Biochemist: The target is a bacterial Transposase IS200-like domain-containing protein: MPSVRISKELASGIYYLTFTVRNWYYIFDRHNRFQILADSLKYCQKNKGVKIYAYVFMINHLHLIASGYDMIGFVRDFKRHTSKEMQNNIIATELGVLRLFDLGNGKYEFWSRTNMPKMIESEEYIIQKINYVHANPVRRQYVKKPEDWMWSSANPDSDIVIEPLVL

The starting nanobody, numbered sequentially along its chain, is: EVQLVESGGGTVQPGGSLRLSCEVSGTIFSIFAMGWDRQAPGKQRELVATIYSSGRIKYADSVKGRFAISRDKDKNTVYLEMNNLKPEDTAVYYCDVIYRDRRDGGLLSSWGQGTQVTVSS

This is the structural model for those sequences.
């Protein structure tokens, strides 16, 4: 994103976010990469004021329902940090895969460009969207029930703090 | 699923030349990139050369001007011409491919078992 000031109202809402790996490459299900995503989200909760209402990590993307005082800063910093950690991880574990993310001219790009975060405008839609996010691993046939996917807020053993909804 | 078979390694004197080949067989719908990496004794594995389906080519700085990567479009085969070889080029060289096995599938990667290149001083 270019340097743009975001209105306080826009920055304070609840947003649906999707982060997708470049070329839709299946990458997170090995070499402890899901944990890189989780650690970065936990850091953002503790240090950047991000509140997470739901999440799911898929093998080539993740969905997040979140709020915070600086969501654009969160998105920028999360992408930058996870991109660097993934690059280091790939170098150590499957170096050839870096070719996917090398754009030339010294540029490395792990995440696809994403659309602007989409504010969820209704409390009813927050609940529906959470259910949609949680169902994603079932729709993709990773598991039979949403709670069985370890990398989801639907799992009771999730160690990412989930903000309660006050409705 | 694909198999990669590297060949052309061996022992040469400094200043010599070798040509590595890698034939990729199996179910391939399209190739995103092919390339070579290497691992010298006691060192981390490093990218050496890449040829992308777009035609873009990239080399490690340590081999620019001495190595040339090329591809036979008719036979999913990639080559590495290595000229003016130095003792520092001694390594196991691995062939890599990034590809799709079907039109709507995600990208996959595979690599071979490697071929030894030894430059004896």
């Amino acid at each position: 994103m270019p340097s743009v000031r975001i209105s306080k109202e826009l920055a304070s809402g609840i947003y649906y976010l999707t982060f997708t790996v470049r070329n839709w490459y299946y990458i997170f299900d090995r070499h402890n990469r899901f944990q890189i995503l989780a650690d970065s989200l936990k850091y953002c909760q503790k240090n950047k004021g991000v509140k997470i209402y739901a999440y799911v990590f898929m093998i080539n993307h993740l969905h997040l329902i979140a709020s915070g005082y600086d969501m654009i800063g969160f998105v920028r910093d999360f992408k930058r940090h996870t991109s660097k950690e993934m690059q280091n991880n790939i170098i150590a574990t499957e170096l050839g895969v870096l070719r996917l993310f090398d754009l030339g001219n010294g540029k490395y790009e792990f995440w696809s460009r994403t659309n602007m975060p989409k504010m969820i405008e209704s409390e009813e839609y927050i609940i529906q969207k959470i259910n949609y996010v949680h169902a994603n691993p079932v729709r993709r046939q990773y598991v039979k029930k949403p709670e069985d996917w370890m990398w989801s807020s639907a799992n009771p053993d999730s160690d990412i703090v989930i903000e309660p909804l006050v409705l | 699923e694909v198999q990669l078979v590297e060949s052309g390694g061996g022992t040469v004197q400094p200043g010599g030349s070798l040509r590595l080949s890698c034939e990729v067989s199996g179910t391939i719908f399209s190739i995103f990139a092919m390339g070579w990496d290497r691992q010298a004794p006691g060192k981390q594995r490093e990218l050496v050369a890449t040829i992308y389906s777009s035609g873009r080519i990239k080399y490690a700085d340590s081999v620019k001007g001495r190595f040339a990567i090329s591809r036979d479009k008719d036979k999913n085969t990639v080559y590495l011409e290595m000229n003016n070889l130095k003792p520092e080029d001694t390594a196991v060289y691995y062939c890599d491919v990034i590809y799709r096995d079907r039109r709507d599938g995600g990208l996959l990667s595979s690599w071979g078992q490697g071929t030894q290149v030894t430059v004896s001083s």

Structural biologist: All the structures and outcomes here come from computation, with nothing measured by experiment.

Biochemist: The first design is T50L+L107W. The binder's T50, in CDR2, hydrogen-bonds to and rests against target R99, while L107, in CDR3, contacts target N23 and Y25. What happens?

Structural biologist: The pair is predicted to be severely damaging, and no reliable binding mode emerges. Leucine cannot make threonine's hydrogen bond, and tryptophan may be too bulky, but either swap could be responsible.

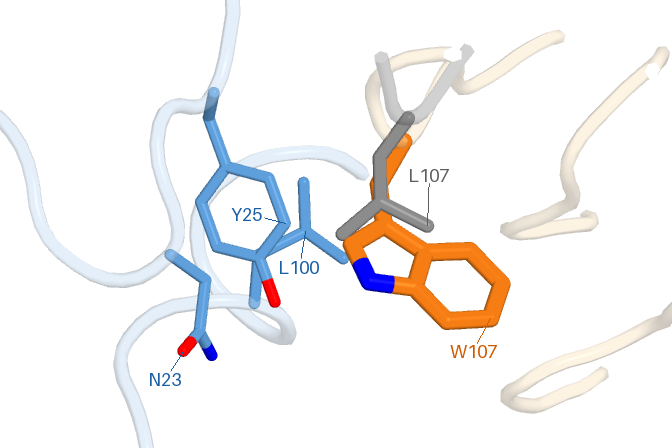
L107W beside target N23, Y25 and L100, with the old side chain gray, the new one orange and target residues blue. Each close-up shows one of several predicted models, with close polar atoms joined by dashes; only those that persist from model to model count as bonds in the text.

Biochemist: What about F32Y+D96I? F32, in CDR1, lies against target L100, and D96, in CDR3, forms a salt bridge with target R99.

Structural biologist: Predicted affinity is higher, making this the best design so far. The binder shifts, with Y32 meeting target Y25 and I96 meeting target G96. Binder L47 and Y52 add packing against target R99 and L100, respectively. The closer fit may outweigh the lost salt bridge, though this comparison cannot divide the credit.

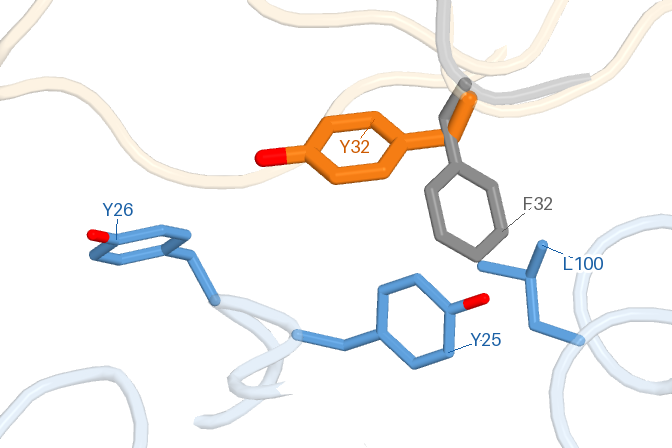
F32Y near target Y25, Y26 and L100, with the old binder superimposed on the new pose.

Biochemist: Building on that, Y32M+I96W replaces those same residues touching target Y25 and G96.

Structural biologist: It ranks far lower. The binder sits differently, M32 finds no lasting contact, and W96 only grazes target R99. Losing the ring at 32, crowding at 96, or both could explain it.

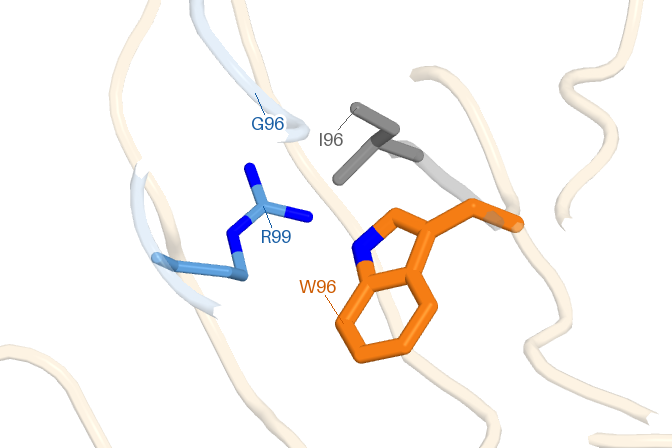
I96W with target G96 and R99.

Biochemist: And S109H? In the best design so far, this CDR3 serine hydrogen-bonds to target E94.

Structural biologist: The swap is expected to reduce affinity. Histidine keeps that bond and adds contact with target V97, but the binder moves, parting its Y32 from target Y25 and its Y52 from target L100. The larger side chain seems to gain locally at a cost elsewhere.

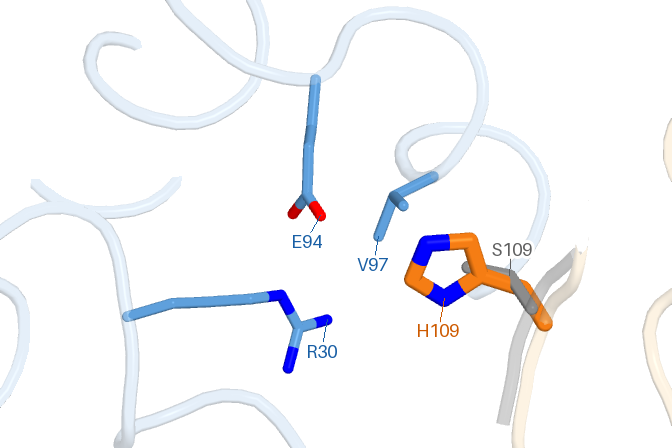
S109H near target R30, E94 and V97, with the old binder overlaid on the new pose.

Biochemist: Y52L changes a CDR2 tyrosine that lies against target R99 and L100 and hydrogen-bonds to the R99 backbone. How does it fare?

Structural biologist: It is predicted to be tolerated, with no real gain, so tyrosine stays. Leucine only brushes target L100, and binder S109 loses its bond to target E94. The contacts don't explain why these losses cost so little.

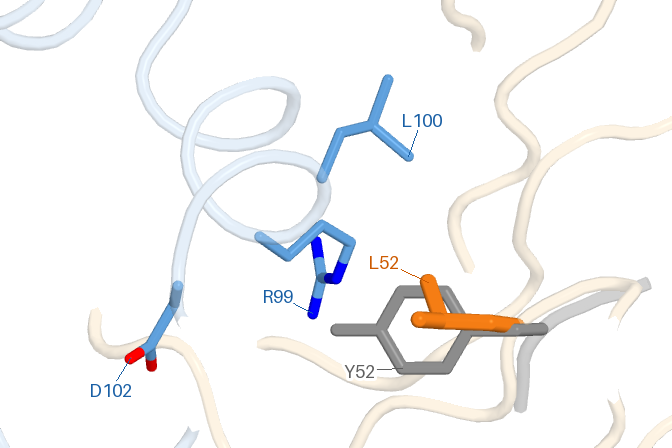
Y52L with target R99, L100 and D102.

Biochemist: Next is G106A+L107I, in CDR3. G106 skims target Y26, D29, R30 and I59. L107 nestles against target Y25, Y26 and L100, with backbone hydrogen bonds to Y26 and R30.

Structural biologist: Predicted affinity is lower. A106 contacts target Y26, and I107 contacts N23, Y25 and L100, but both hydrogen bonds disappear as the binder shifts. An added methyl or branching near the backbone may disturb how this loop settles.

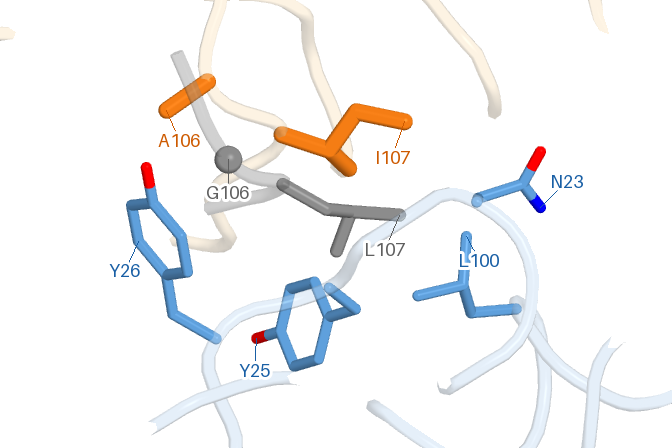
G106A+L107I near target N23, Y25, Y26 and L100, with the old binder superimposed on the new pose.

Biochemist: How about T50S+S109N? T50 packs and hydrogen-bonds with target R99, and S109 bonds to target E94.

Structural biologist: Together they are expected to reduce affinity sharply. S50 keeps the hydrogen bond without the packing, and N109 turns to target Y25, which binder Y32 leaves as the pose shifts. Threonine's methyl may matter, or asparagine may pull the loop out of place.

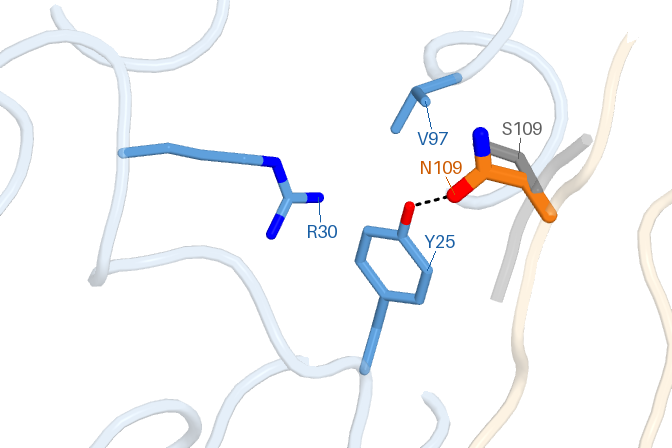
S109N near target Y25, R30 and V97, with the old binder overlaid on the new pose.

Biochemist: S54N+K58S alters CDR2. S54 has no persistent contact, whereas K58 makes a salt bridge with target D102.

Structural biologist: This ranks higher and becomes the best design so far. N54 also stays clear of the target, S58 hardly reaches target D102, and several CDR3 contacts fade. The contacts don't account for the gain, but the salt bridge appears dispensable.

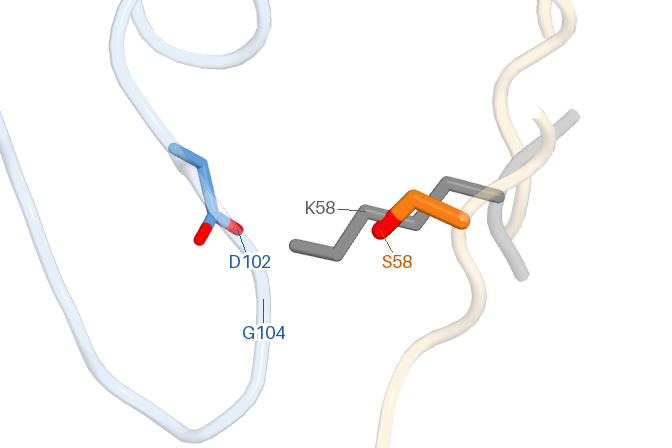
K58S with target D102 and G104.

Biochemist: From there comes I98D+S109V. In CDR3, I98 rests on target R99 and L100, and S109 now just brushes target E94 and V97.

Structural biologist: Predicted affinity is far lower, with no dependable pose. Aspartate might seem a partner for the target's arginine, but burying a charge beside its leucine is probably costly. Valine at 109 could contribute too.

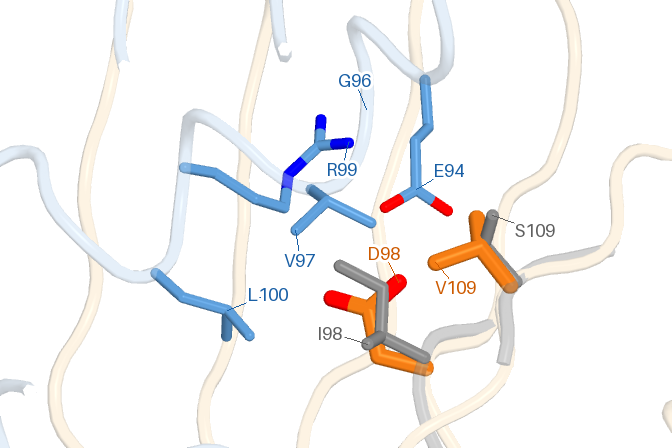
I98D+S109V near target E94, G96, V97, R99 and L100, with the variant placed on the earlier design's pose.

Biochemist: What of G35N+G106S? Binder G35, in CDR1, lightly touches target R99, and G106 lightly touches target Y26.

Structural biologist: That combination is predicted to be very damaging, and the complex cannot be placed with confidence. Glycine may leave room or allow a backbone shape that is needed at either site.

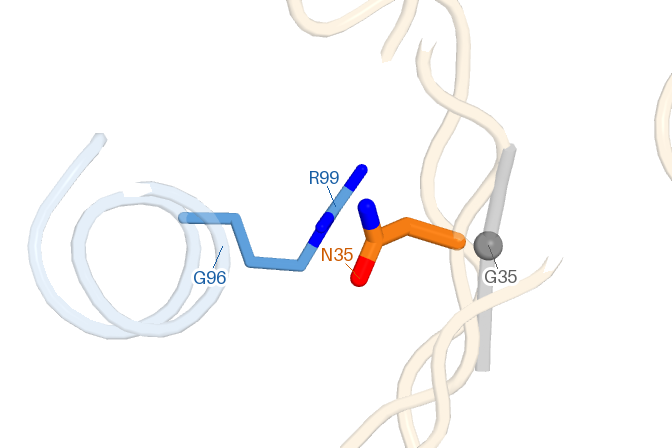
G35N near target G96 and R99, with the variant placed on the earlier design's pose.

Biochemist: I98L, alone, changes the isoleucine lying on target R99 and L100.

Structural biologist: It ranks about the same and is not carried forward. Leucine keeps both contacts and adds target G96 and V97, while binder L107 loses contact with target Y25 and R30. This looks like an even trade between similar hydrophobic side chains.

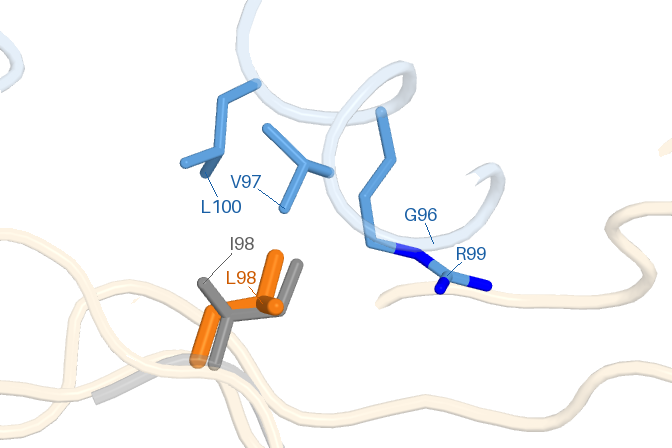
I98L with target G96, V97, R99 and L100.

Biochemist: And G105E, where a CDR3 glycine has only a glancing contact with target Y26?

Structural biologist: The swap is predicted to be advantageous, giving a new best design so far. Glutamate lies against target Y26 and Y142, hydrogen-bonds to Y142 and forms a salt bridge with target R140. Its length and charge probably let it reach partners that glycine cannot, without sacrificing other contacts.

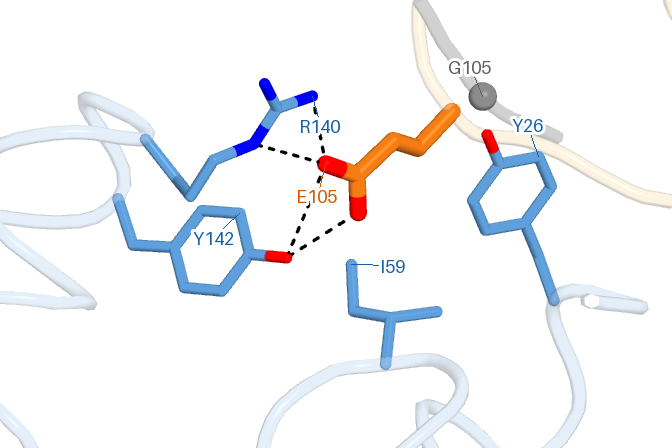
G105E with target Y26, I59, R140 and Y142.

Biochemist: With E105 in place, Y32F removes the hydroxyl from the ring that meets target Y25.

Structural biologist: Predicted affinity is much lower. F32 returns to target L100, and binder Y52 loses its packing on target R99 and L100. This isolates the hydroxyl as important, perhaps because it favors the ring's position by Y25, although no hydrogen bond from it is evident.

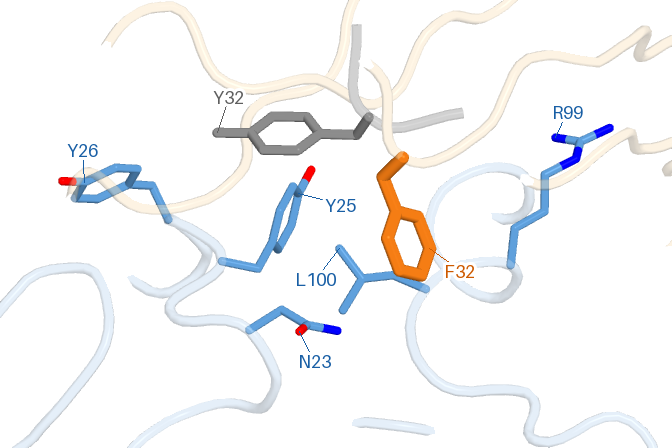
Y32F with target N23, Y25, Y26, R99 and L100.

Biochemist: G106V replaces the neighboring glycine to E105, which only skims target Y26. What follows?

Structural biologist: A large drop in affinity is expected. Valine presses against target Y26, but binder Y32 leaves target Y25, and Y52 again loses its packing. Alanine and serine here also appeared in lower-ranked designs, which suggests the loop needs glycine's small size or flexibility.

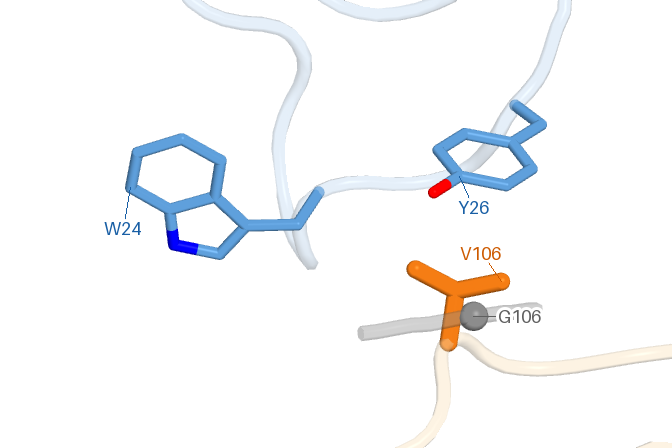
G106V near target W24 and Y26, with the old binder superimposed on the new pose.

Biochemist: Then A33S+I96T. A33, in CDR1, grazes target R99 and L100, and I96 sits against target G96.

Structural biologist: The design ranks far lower. S33 makes only faint contact with target R99, and T96 hydrogen-bonds to it, while binder Y32 slips from target Y25 to L100. Added polarity may suit this patch less than nonpolar packing, though neither swap is isolated.

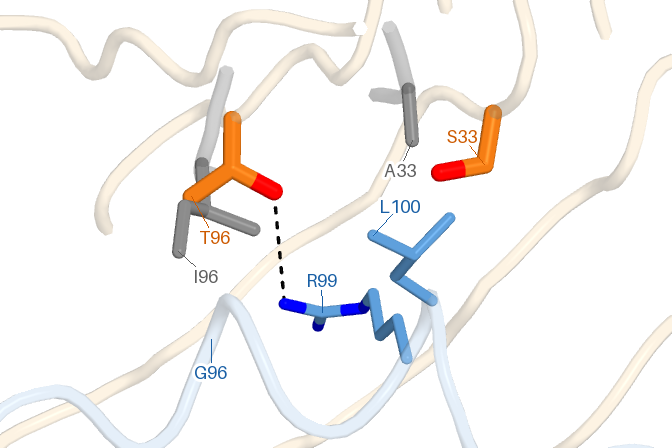
A33S+I96T with target G96, R99 and L100.

Biochemist: What about G35H+S58M? G35 sits just within reach of target R99, and S58, in the best design so far, hydrogen-bonds to target D102.

Structural biologist: These swaps are predicted to be highly damaging, leaving no trustworthy pose. Methionine cannot replace serine's hydrogen bond, and histidine may crowd target R99. Both designs that enlarge G35 lose a reliable pose, but each carries a second swap.

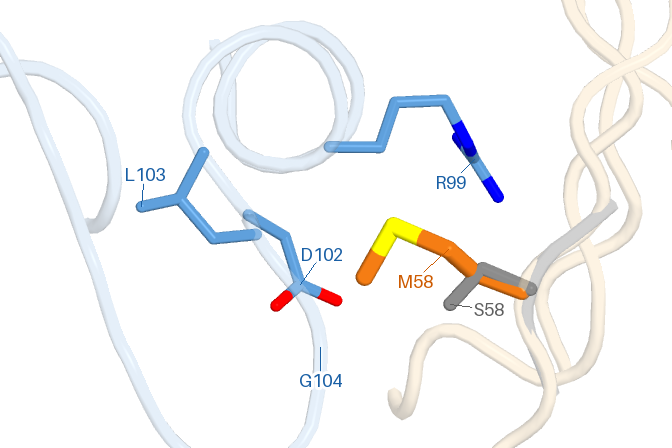
S58M near target R99, D102, L103 and G104, with the variant placed on the earlier design's pose.

Biochemist: Which design is best overall?

Structural biologist: The one carrying F32Y+S54N+K58S+D96I+G105E. It ranks far higher than the start, and its interface is predicted with confidence: EVQLVESGGGTVQPGGSLRLSCEVSGTIFSIYAMGWDRQAPGKQRELVATIYSNGRISYADSVKGRFAISRDKDKNTVYLEMNNLKPEDTAVYYCIVIYRDRRDEGLLSSWGQGTQVTVSS

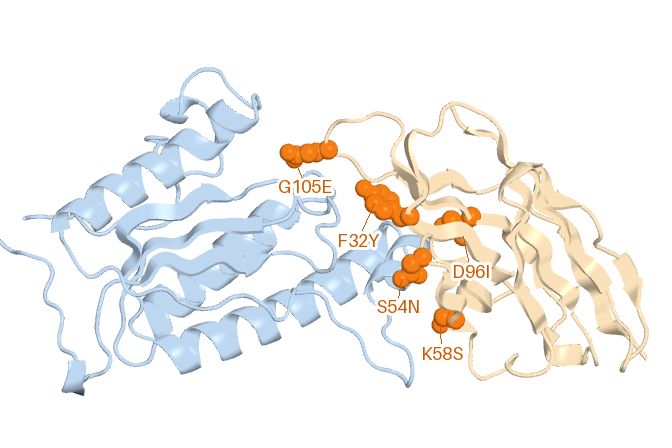
The final complex, with the target pale blue, the binder pale orange and side chains that differ from the start shown as orange spheres.

Biochemist: So what does this target want from a binder?

Structural biologist: The predictions favor a binder that surrounds target R99 and covers the helix around it. The binder's D37 supplies a salt bridge to R99, T50 and the W36 and A49 backbones supply hydrogen bonds, and framework R45 and L47 cover target L95. Medium-sized hydrophobic residues suit this helix: isoleucine at binder position 96, and isoleucine or leucine at 98. At 52, leucine does about as well as tyrosine.

Around target Y25 and Y26, the predictions favor binder tyrosine at 32, glycine at 106 and leucine at 107, with glutamate at 105 reaching target R140 and Y142. Serine suffices at binder position 58, facing target D102.

They argue against phenylalanine at 32 and enlarging the binder's G106 or S109. Less certainly, because the swaps came in pairs, they disfavor a side chain at 35, replacing T50, tryptophan or threonine at 96, and a charge at 98. An extra contact is seldom favored when it comes with binder Y32 moving off target Y25.